Mutating a minibinder against myricetin 7/4'-O-methyltransferase 2

The target is myricetin 7/4'-O-methyltransferase 2 from Pentapetalae.

Target sequence, possibly a single domain of the protein: MASDARLVISTVIENCKGVFEGLKSLVDLGGGTGTVAKFIANAFPQINCTVLDLPHVVEGCEGSKNLIYVGGDMFKFIPLADVILPEQSILHDWSDDYCIKILKKCKEAIPSKENGGRLIIIDIVMDHNRDHNSYETQLFMDMLMMVGVNGKERSEQEWAKLFSNAGFSDYNIIPVLELRSVIEVYP

Starting binder sequence: MPEPIEFQIIAPKARYEVAHVPDPDDPSFIIVDFYDVADPDDRRTIRVPADYTPMEIADAIEEALQ

Modelled complex:
């Protein structure tokens, strides 16, 4: 679980630096003990990173100069930031109705699109017409099942509907490696 | 009056319970009530810009306690 997250975020940072450049603040929503936030904070010392998770999850964590932990309930409050990164576990553990509620609160916590506000989602974008015989695709899917992902992968159409229902105006999908993409979502 | 926004800040020196509301006289600021969970009877209040991130709120809390 944590080692897979480390590989994913390090690849995104290496191949998609522009996604994070120029940001002043970021919230890692449901970030647990901060695996993803730590990589971002280390690679971009100018970004003030906040991990939001339940109080008992973050209780023993230690931050750094540009990384802080906040204990709270994301259904009640999400800290202000230029960018919010909702973790894959959040978007896969909750029904679409609850994901829409969380995403609406994210929209309230970021600036307008014109002022640089956005979500950053790192996840799979399924292509329903894709040939699933490729070795890399099957290996990747096998690994996701082994680590206990609930298998709720979304097509672009399903992602777009989720974002639209949460009140977001647009999105951009940036392929990273094989099936993985960075999805930028604009308020 | 809007309900306070409540959360914990996990800082290197201490853990704070935090509650804040907009400043009624100037909503570009927030009024932050806080206490160190190790010293819950010592409750304090500071005023910071409303656009402060949790890191900036934590820094302001630490400065107020010095």
């Amino acid at each position: 679980m944590a080692s897979d997250a480390r590989l994913v975020i390090s690849t995104v940072i290496e191949n998609c630096k522009g996604v994070f450049e120029g940001l002043k603040s970021l919230v890692d929503l449901g970030g647990g003990t901060g695996t993803v936030a730590k990589f971002i904070a280390n690679a971009f010392p100018q970004i003030n990173c906040t991990v939001l998770d339940l109080p008992h999850v973050v209780e023993g964590c230690e931050g750094s100069k540009n990384l802080i932990y906040v204990g709270g309930d994301m259904f009640k409050f999400i800290p202000l930031a230029d960018v919010i990164l909702p973790e894959q576990s959040i978007l896969h553990d909750w029904s679409d109705d609850y994901c829409i509620k969380i995403l609406k609160k994210c929209k309230e916590a970021i600036p307008s699109k014109e002022n640089g506000g956005r979500l950053i989602i790192i996840d799979i974008v399924m292509d329903h017409n894709r040939d699933h015989n490729s070795y890399e695709t099957q290996l990747f899917m096998d690994m996701l099942m082994m680590v206990g992902v609930n298998g709720k992968e979304r097509s672009e159409q399903e992602w777009a509907k989720l974002f639209s229902n949460a009140g977001f105006s647009d999105y951009n999908i940036i392929p990273v490696l094989e099936l993985r993409s960075v999805i930028e979502v604009y308020p | 009056m809007p309900e306070p926004i409540e959360f914990q800040i996990i800082a290197p020196k201490a853990r704070y319970e935090v509650a804040h509301v907009p400043d009624p006289d100037d909503p570009s600021f927030i009024i932050v009530d806080f206490y160190d969970v190790a010293d819950p009877d010592d409750r304090r209040t500071i005023r910071v810009p409303a656009d402060y991130t949790p890191m900036e709120i934590a820094d302001a809390i630490e400065e107020a306690l010095q």

Every structure and every judgment about binding here comes from computation, not from experiment.

What happens when the starting binder, the first reference for comparison, takes the mutation Q8H? Gln8 lies in the binder's first strand and forms a backbone hydrogen bond with the target's Gly71. The variant ranks worse, and Gln8 stays. Histidine preserves the hydrogen bond and also rests against the target's Pro55 and Gly71, so lost contacts do not explain the result. Its rigid ring may fit less comfortably beside the paired strands than a flexible glutamine does.

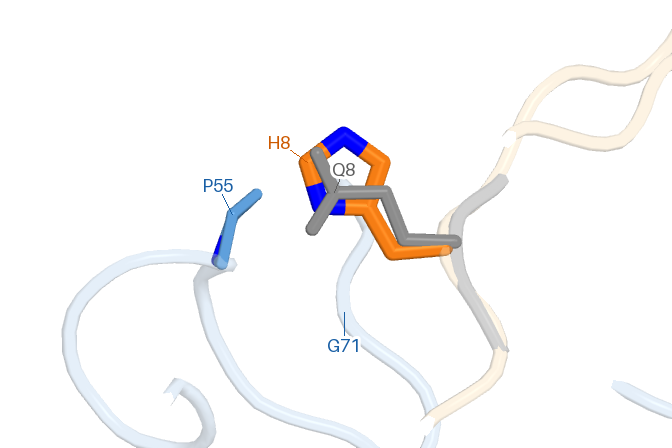
Q8H is shown with the old side chain in gray, the new one in orange, and the target's Pro55 and Gly71 in blue. The close-ups each come from a single predicted structure, whose polar contacts are dashed; the text follows the consensus of the predictions, so the two can differ.

How does I10V, farther along the same strand, compare? The binder's Ile10 lies against the target's Val58 and Tyr69, and its backbone is hydrogen-bonded to that tyrosine. The two designs rank about the same, so the reference is unchanged. Valine, shorter by one carbon, no longer reaches Val58 but retains both the bond and the packing with Tyr69. As another branched, nonpolar residue suited to strands, it probably does most of isoleucine's job.

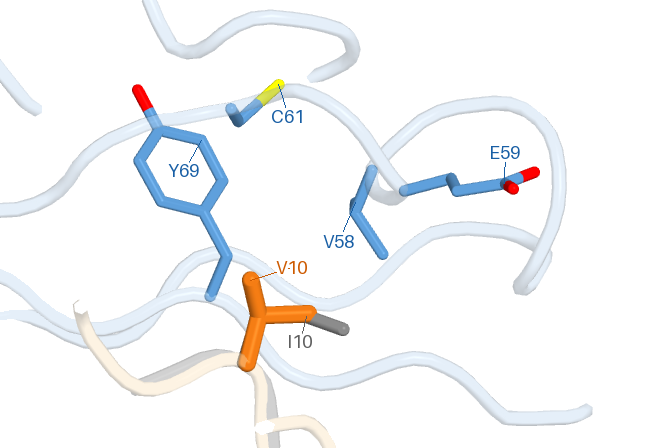
I10V is shown with the target's Val58, Glu59, Cys61 and Tyr69.

What does adding a hydroxyl group through F7Y do? Phe7, in the binder's first strand, rests on a nonpolar patch formed by the target's Val70 and Phe77. This mutation is predicted to strengthen binding, and the variant becomes the reference. Tyrosine covers the same patch, while His20 in the binder's second strand now also meets the target's Phe77. A small adjustment in packing around that target ring may account for the gain, since the hydroxyl itself shows no hydrogen bond to the target.

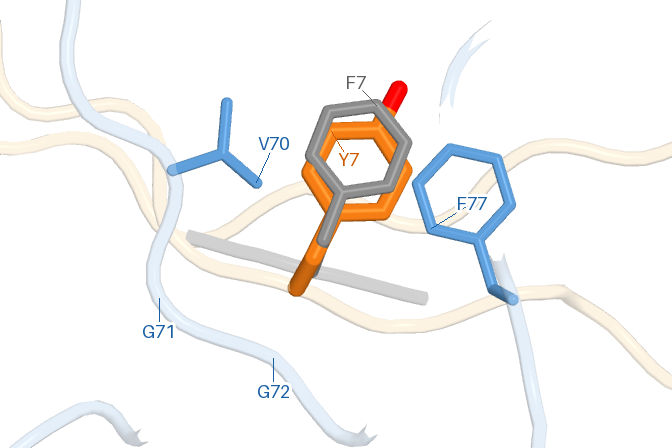
F7Y is shown with the target's Val70, Gly71, Gly72 and Phe77.

With Tyr7 in the binder, what is the effect of D51E? Asp51 sits in a binder loop and only grazes the target's Leu80. The score is essentially unchanged, and aspartate stays. Glutamate makes the same marginal contact, which suggests that carrying the same negative charge on a longer side chain offers the target nothing new.

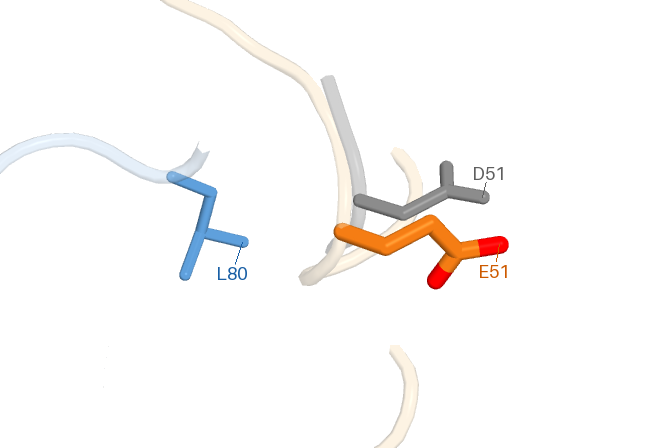
D51E is shown beside the target's Leu80.

How does the binder's first helix respond to A58P? Ala58 makes only a glancing contact with the target's Ile68. The variant ranks level with the reference and is not carried forward. Proline remains at the fringe of Ile68. Elsewhere, the binder's Ile10 picks up the target's Glu59, while its Pro54 loses the target's Val70. Proline usually strains a helix, so an even result here is no assurance that the fold would be as stable.

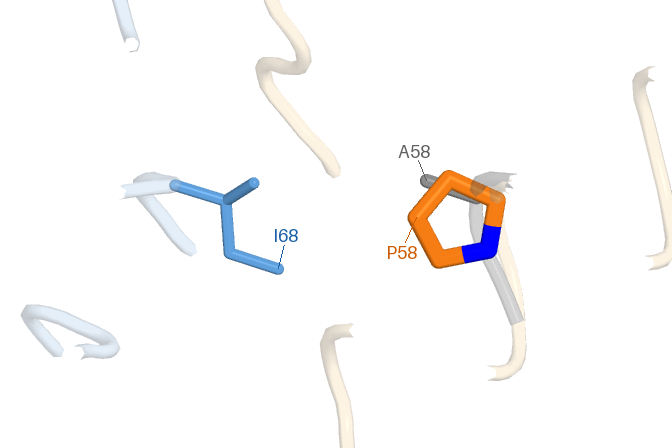
A58P is shown beside the target's Ile68.

What comes of the loop mutation A50V? The binder's Ala50 is scarcely in contact with the target's Leu80. Predicted binding stays about the same, and alanine is retained. Valine engages Leu80 no more closely, probably because the position is too peripheral for the added bulk to matter. The contact between the binder's Ile10 and the target's Glu59 appears again, without a clear benefit.

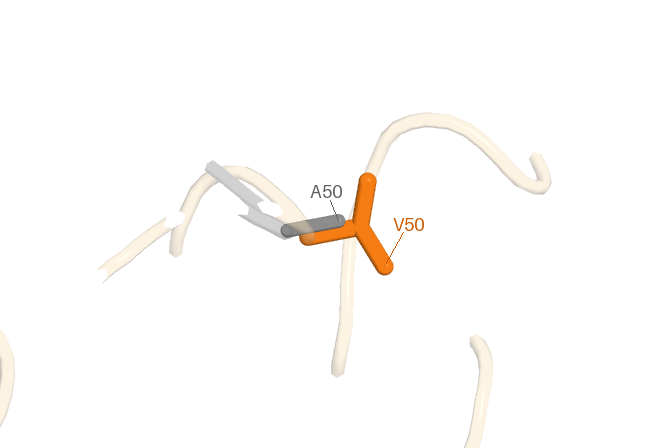
A50V is shown with no target residue near enough to be drawn.

How does I10V fare now that the binder carries Tyr7? In this reference, the binder's Ile10 touches the target's Tyr69 and shares a backbone hydrogen bond with it. Neither design is clearly superior by the score, so isoleucine stays. Valine holds both interactions and this time also reaches the target's Val58. That contact comes and goes between models with either side chain, which suggests that Tyr69 is the steadier partner.

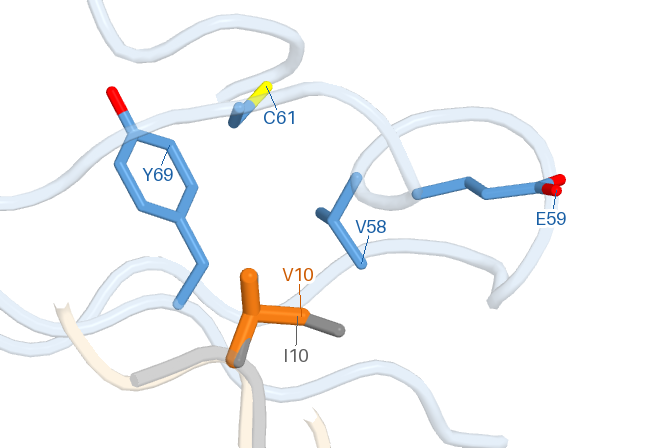
I10V is shown among the target's Val58, Glu59, Cys61 and Tyr69.

Where does D51S place the design? The binder's Asp51 still just brushes the target's Leu80 from its loop. The serine variant ranks better and becomes the reference, now carrying F7Y and D51S. Serine has equally little contact with Leu80. The binder's Ile10 gains the target's Glu59, but that also happens in steps with no benefit, so the contacts do not settle the cause. Because glutamate changes nothing at this position, shedding a negative charge at the rim of the interface is one plausible explanation.

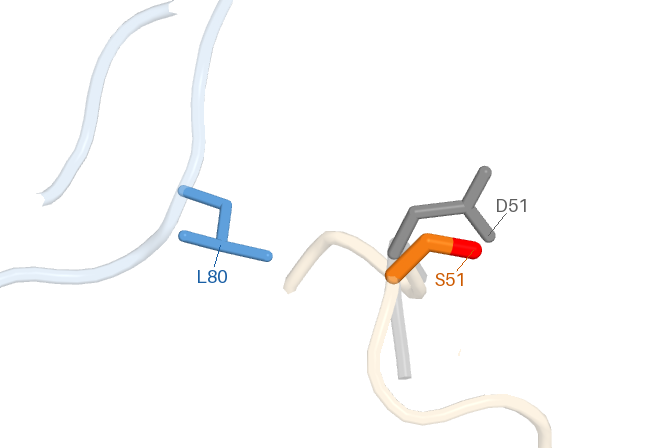
D51S is shown next to the target's Leu80.

What follows from P12G, in the loop just after the binder's first strand? Pro12 leans on the target's Gly63 and Ser64. The variant is superior by the score, and P12G joins the reference. Gly12 trades that packing for a backbone hydrogen bond with Gly63. Its binder neighbors also engage, Ala11 with the target's Ile68 and Lys13 with the target's Glu62. Proline restricts the backbone and has no amide hydrogen to donate, so removing it probably lets this stretch settle along the target's loop.

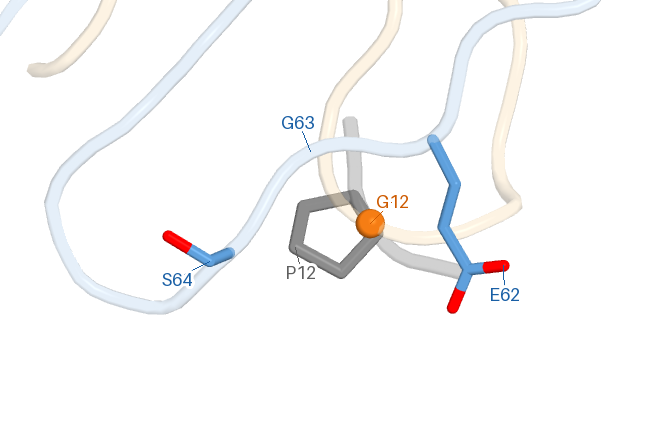
P12G is shown with the target's Glu62, Gly63 and Ser64.

What does A50V do with serine now next to it? The binder's Ala50 remains at the very edge of the target's Leu80. This step ranks about the same as the reference and is set aside. Valine's contact is just as faint, so the change of neighbor seems to have opened no useful space for a larger nonpolar group.

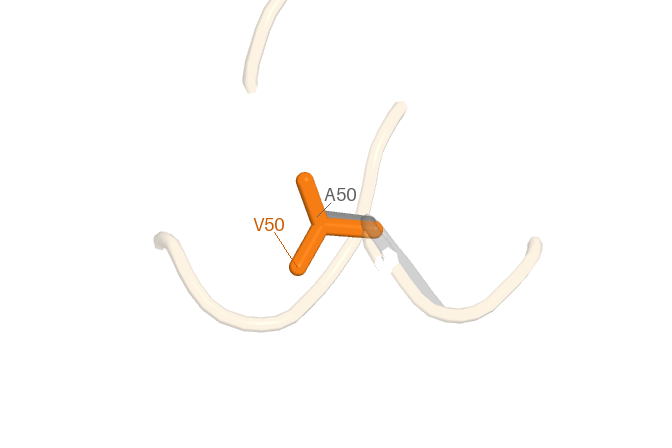
A50V is shown alone, as no target residue lies close enough to include.

How does R15L, in the binder's second strand, affect the design? Arg15 forms a salt bridge with the target's Glu59 in the starting model, but hardly reaches it in the current reference. The mutation is predicted to weaken binding greatly, and arginine stays. Leu15 lies against the target's Val70 and Pro79, on a different part of the surface, and the binder's Ile10 loses Glu59. These new partners suggest that the binder has shifted its pose, perhaps because an exposed leucine favors a nonpolar patch that other binder residues normally cover.

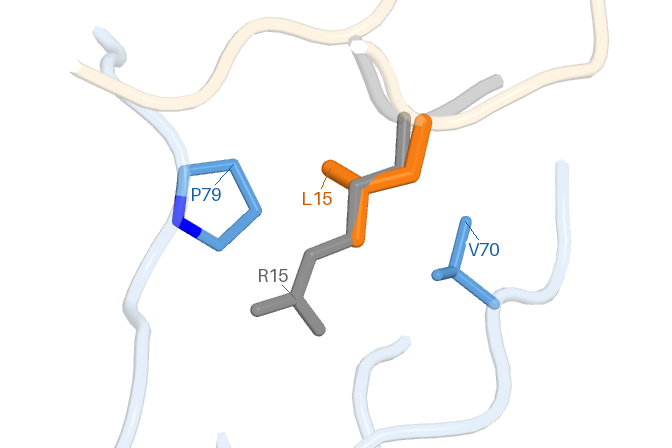
R15L is shown with the target's Val70 and Pro79, with the old binder laid onto the new pose.

And what about R15N at the same position? The comparison is again with the binder's Arg15 and its slight contact with the target's Glu59. Predicted binding is about unchanged, and the reference stands. Asparagine has no consistent partner on the target, and the binder's Ile10 again loses Glu59. Neither that contact nor the positive charge therefore seems essential. The large penalty in the previous step more likely comes from introducing leucine than from removing arginine.

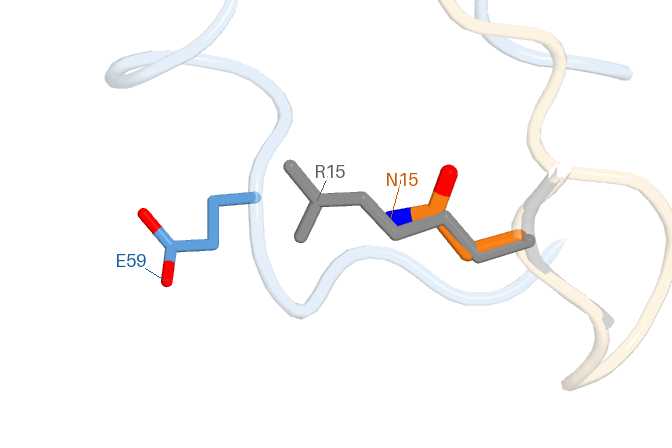
R15N is shown with the target's Glu59.

What happens when I10S puts a small polar residue in the binder's first strand? Ile10 now nestles against the target's Val58, Glu59 and Tyr69, with its backbone bonded to Tyr69. The variant is inferior by the score and is dropped. Serine keeps only the backbone bond. Nearby, the binder's Ala11 parts from the target's Ile68, and its Gly12 loses the hydrogen bond to the target's Gly63. Since valine is tolerated here, a branched nonpolar side chain probably both covers this surface and steadies the residues that follow.

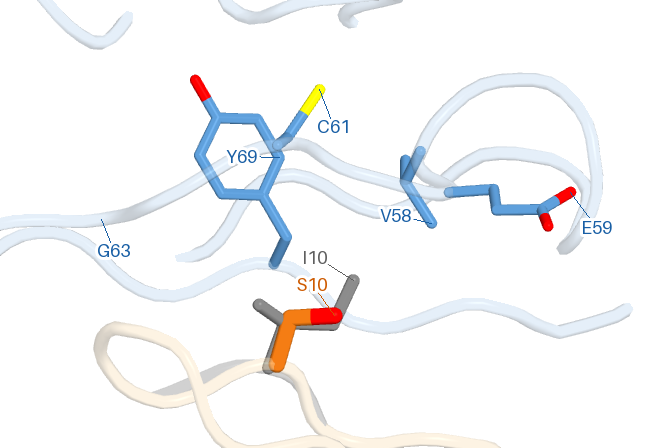
I10S is shown with the target's Val58, Glu59, Cys61, Gly63 and Tyr69.

How does Y7L, an exchange of an aromatic side chain for an aliphatic one, turn out? The binder's Tyr7 covers the target's Val70 and Phe77. Leucine ranks on a par with it, and tyrosine remains in the reference. Leucine touches the same target residues, so the patch appears not to require a ring. The earlier advantage of tyrosine over phenylalanine may reflect details of fit more than any need for a hydroxyl.

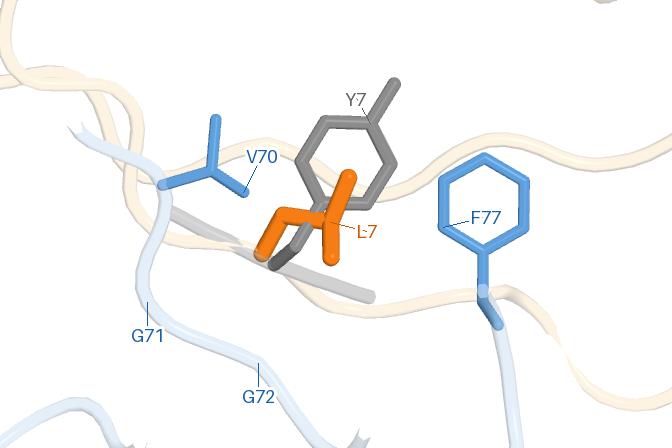
Y7L is shown with the target's Val70, Gly71, Gly72 and Phe77.

What is the result of G12K? In the binder's loop, Gly12 makes a backbone hydrogen bond with the target's Gly63. The mutation is predicted neither to strengthen nor to weaken binding appreciably, so glycine stays. Lysine keeps the bond and adds contact with the target's Ser64. That such different residues serve equally well supports the idea that P12G helps by removing proline, with no special need for glycine's small size.

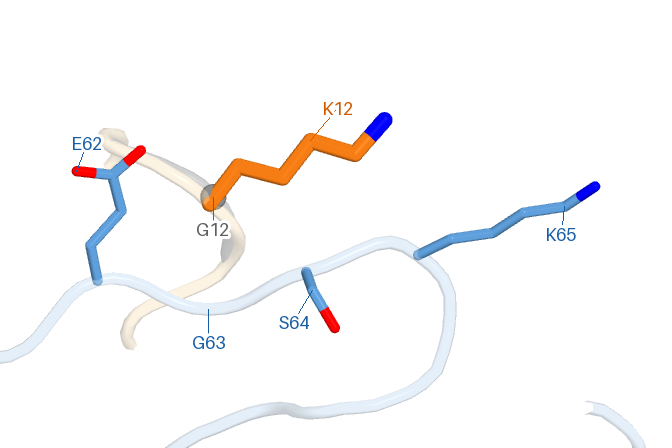
G12K is shown with the target's Glu62, Gly63, Ser64 and Lys65.

Where does M55F rank? Met55, in the binder's first helix, spreads across the target's Asn48, Asn66, Leu67 and Ile68. The variant comes out about even with the reference and is not kept. Phenylalanine meets all of those residues and the target's Cys49 too, while the binder's Ile9 loses its contact with Ile68. The site seems to accept either large nonpolar side chain, and the gain in one place may offset the loss in another.

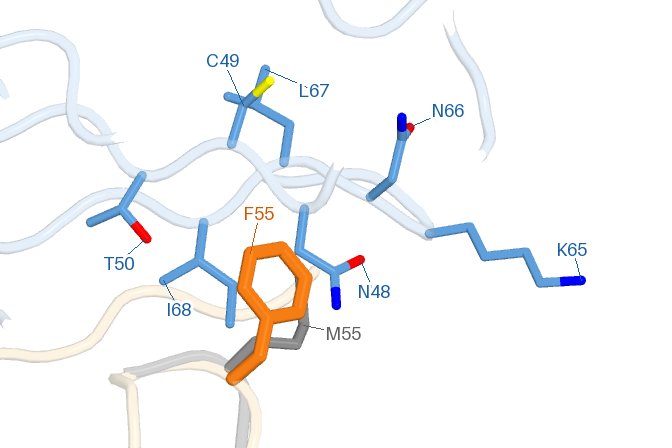
M55F is shown with target residues including Asn48, Cys49, Asn66, Leu67 and Ile68.

What does A58M bring, about one turn along that helix? The binder's Ala58 only skims the target's Ile68. The score hardly moves, and alanine is retained. Despite its length, methionine makes no firmer contact, and the binder's Ile9 and Ala11 both lose touch with Ile68. Together with the proline result, this suggests that the position contributes little directly to the interface.

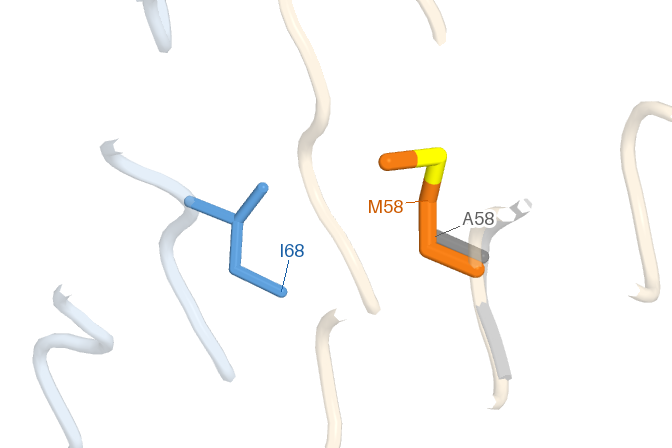
A58M is shown next to the target's Ile68.

What is the effect of removing a hydroxyl through Y52F? Tyr52, in the loop before the binder's first helix, has only a faint contact with the target's Leu80. The designs rank about equally, leaving the reference as it is. Phenylalanine is just as peripheral, so the hydroxyl probably has no important role in recognizing the target.

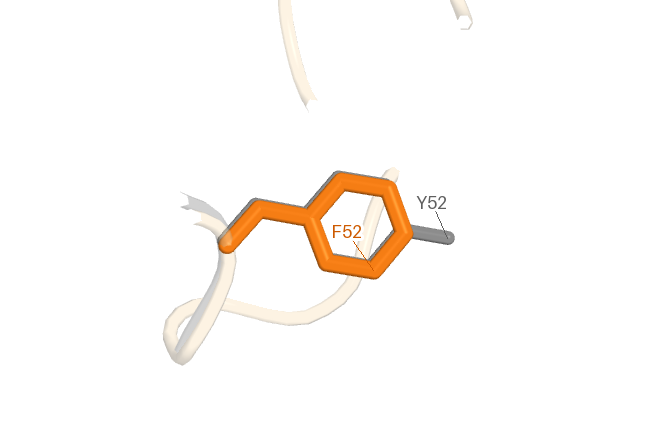
Y52F is shown with no target residue close enough to appear.

The best design overall carries F7Y, P12G and D51S. It ranks far better than the starting binder, and its interface is predicted with confidence.

Final binder sequence: MPEPIEYQIIAGKARYEVAHVPDPDDPSFIIVDFYDVADPDDRRTIRVPASYTPMEIADAIEEALQ

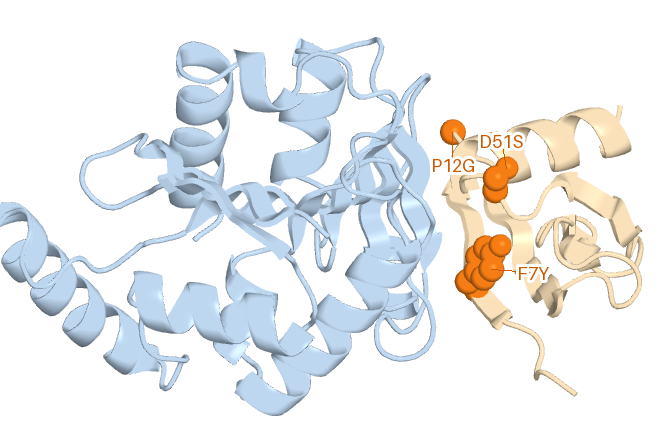
The whole final complex is shown with the target in pale blue, the binder in pale orange, and the side chains that differ from the start as orange spheres.

The predictions favor a binder that lays a strand along the target's own and continues the backbone pairing into the adjoining loop. Binder positions 8, 10 and 12 form these hydrogen bonds with the target's Gly71, Tyr69 and Gly63, respectively. Position 8 does better with glutamine than with histidine. Position 10 calls for a branched nonpolar side chain, isoleucine or valine, against the target's Tyr69. Position 12 appears to need a backbone free to hydrogen-bond, which glycine and lysine both provide.

Around that pairing, the models favor largely nonpolar packing. Tyrosine or leucine at binder position 7 covers the target's Val70 and Phe77, with the binder's Ile5 and His20 also meeting Phe77. The binder's Ile9 and Ala11 lie against the target's Ile68. From the helix, the binder's Pro54 contacts the target's Thr50, Val70 and Pro79, while methionine or phenylalanine at position 55 covers the target's Asn48, Asn66, Leu67 and Ile68.

At the binder's margins, the predictions favor serine over an acidic residue at position 51 and a polar residue at position 15, and they are indifferent to the mutations tried at positions 50, 52 and 58. They argue against histidine at binder position 8, serine at 10, proline at 12 and, most strongly, leucine at 15.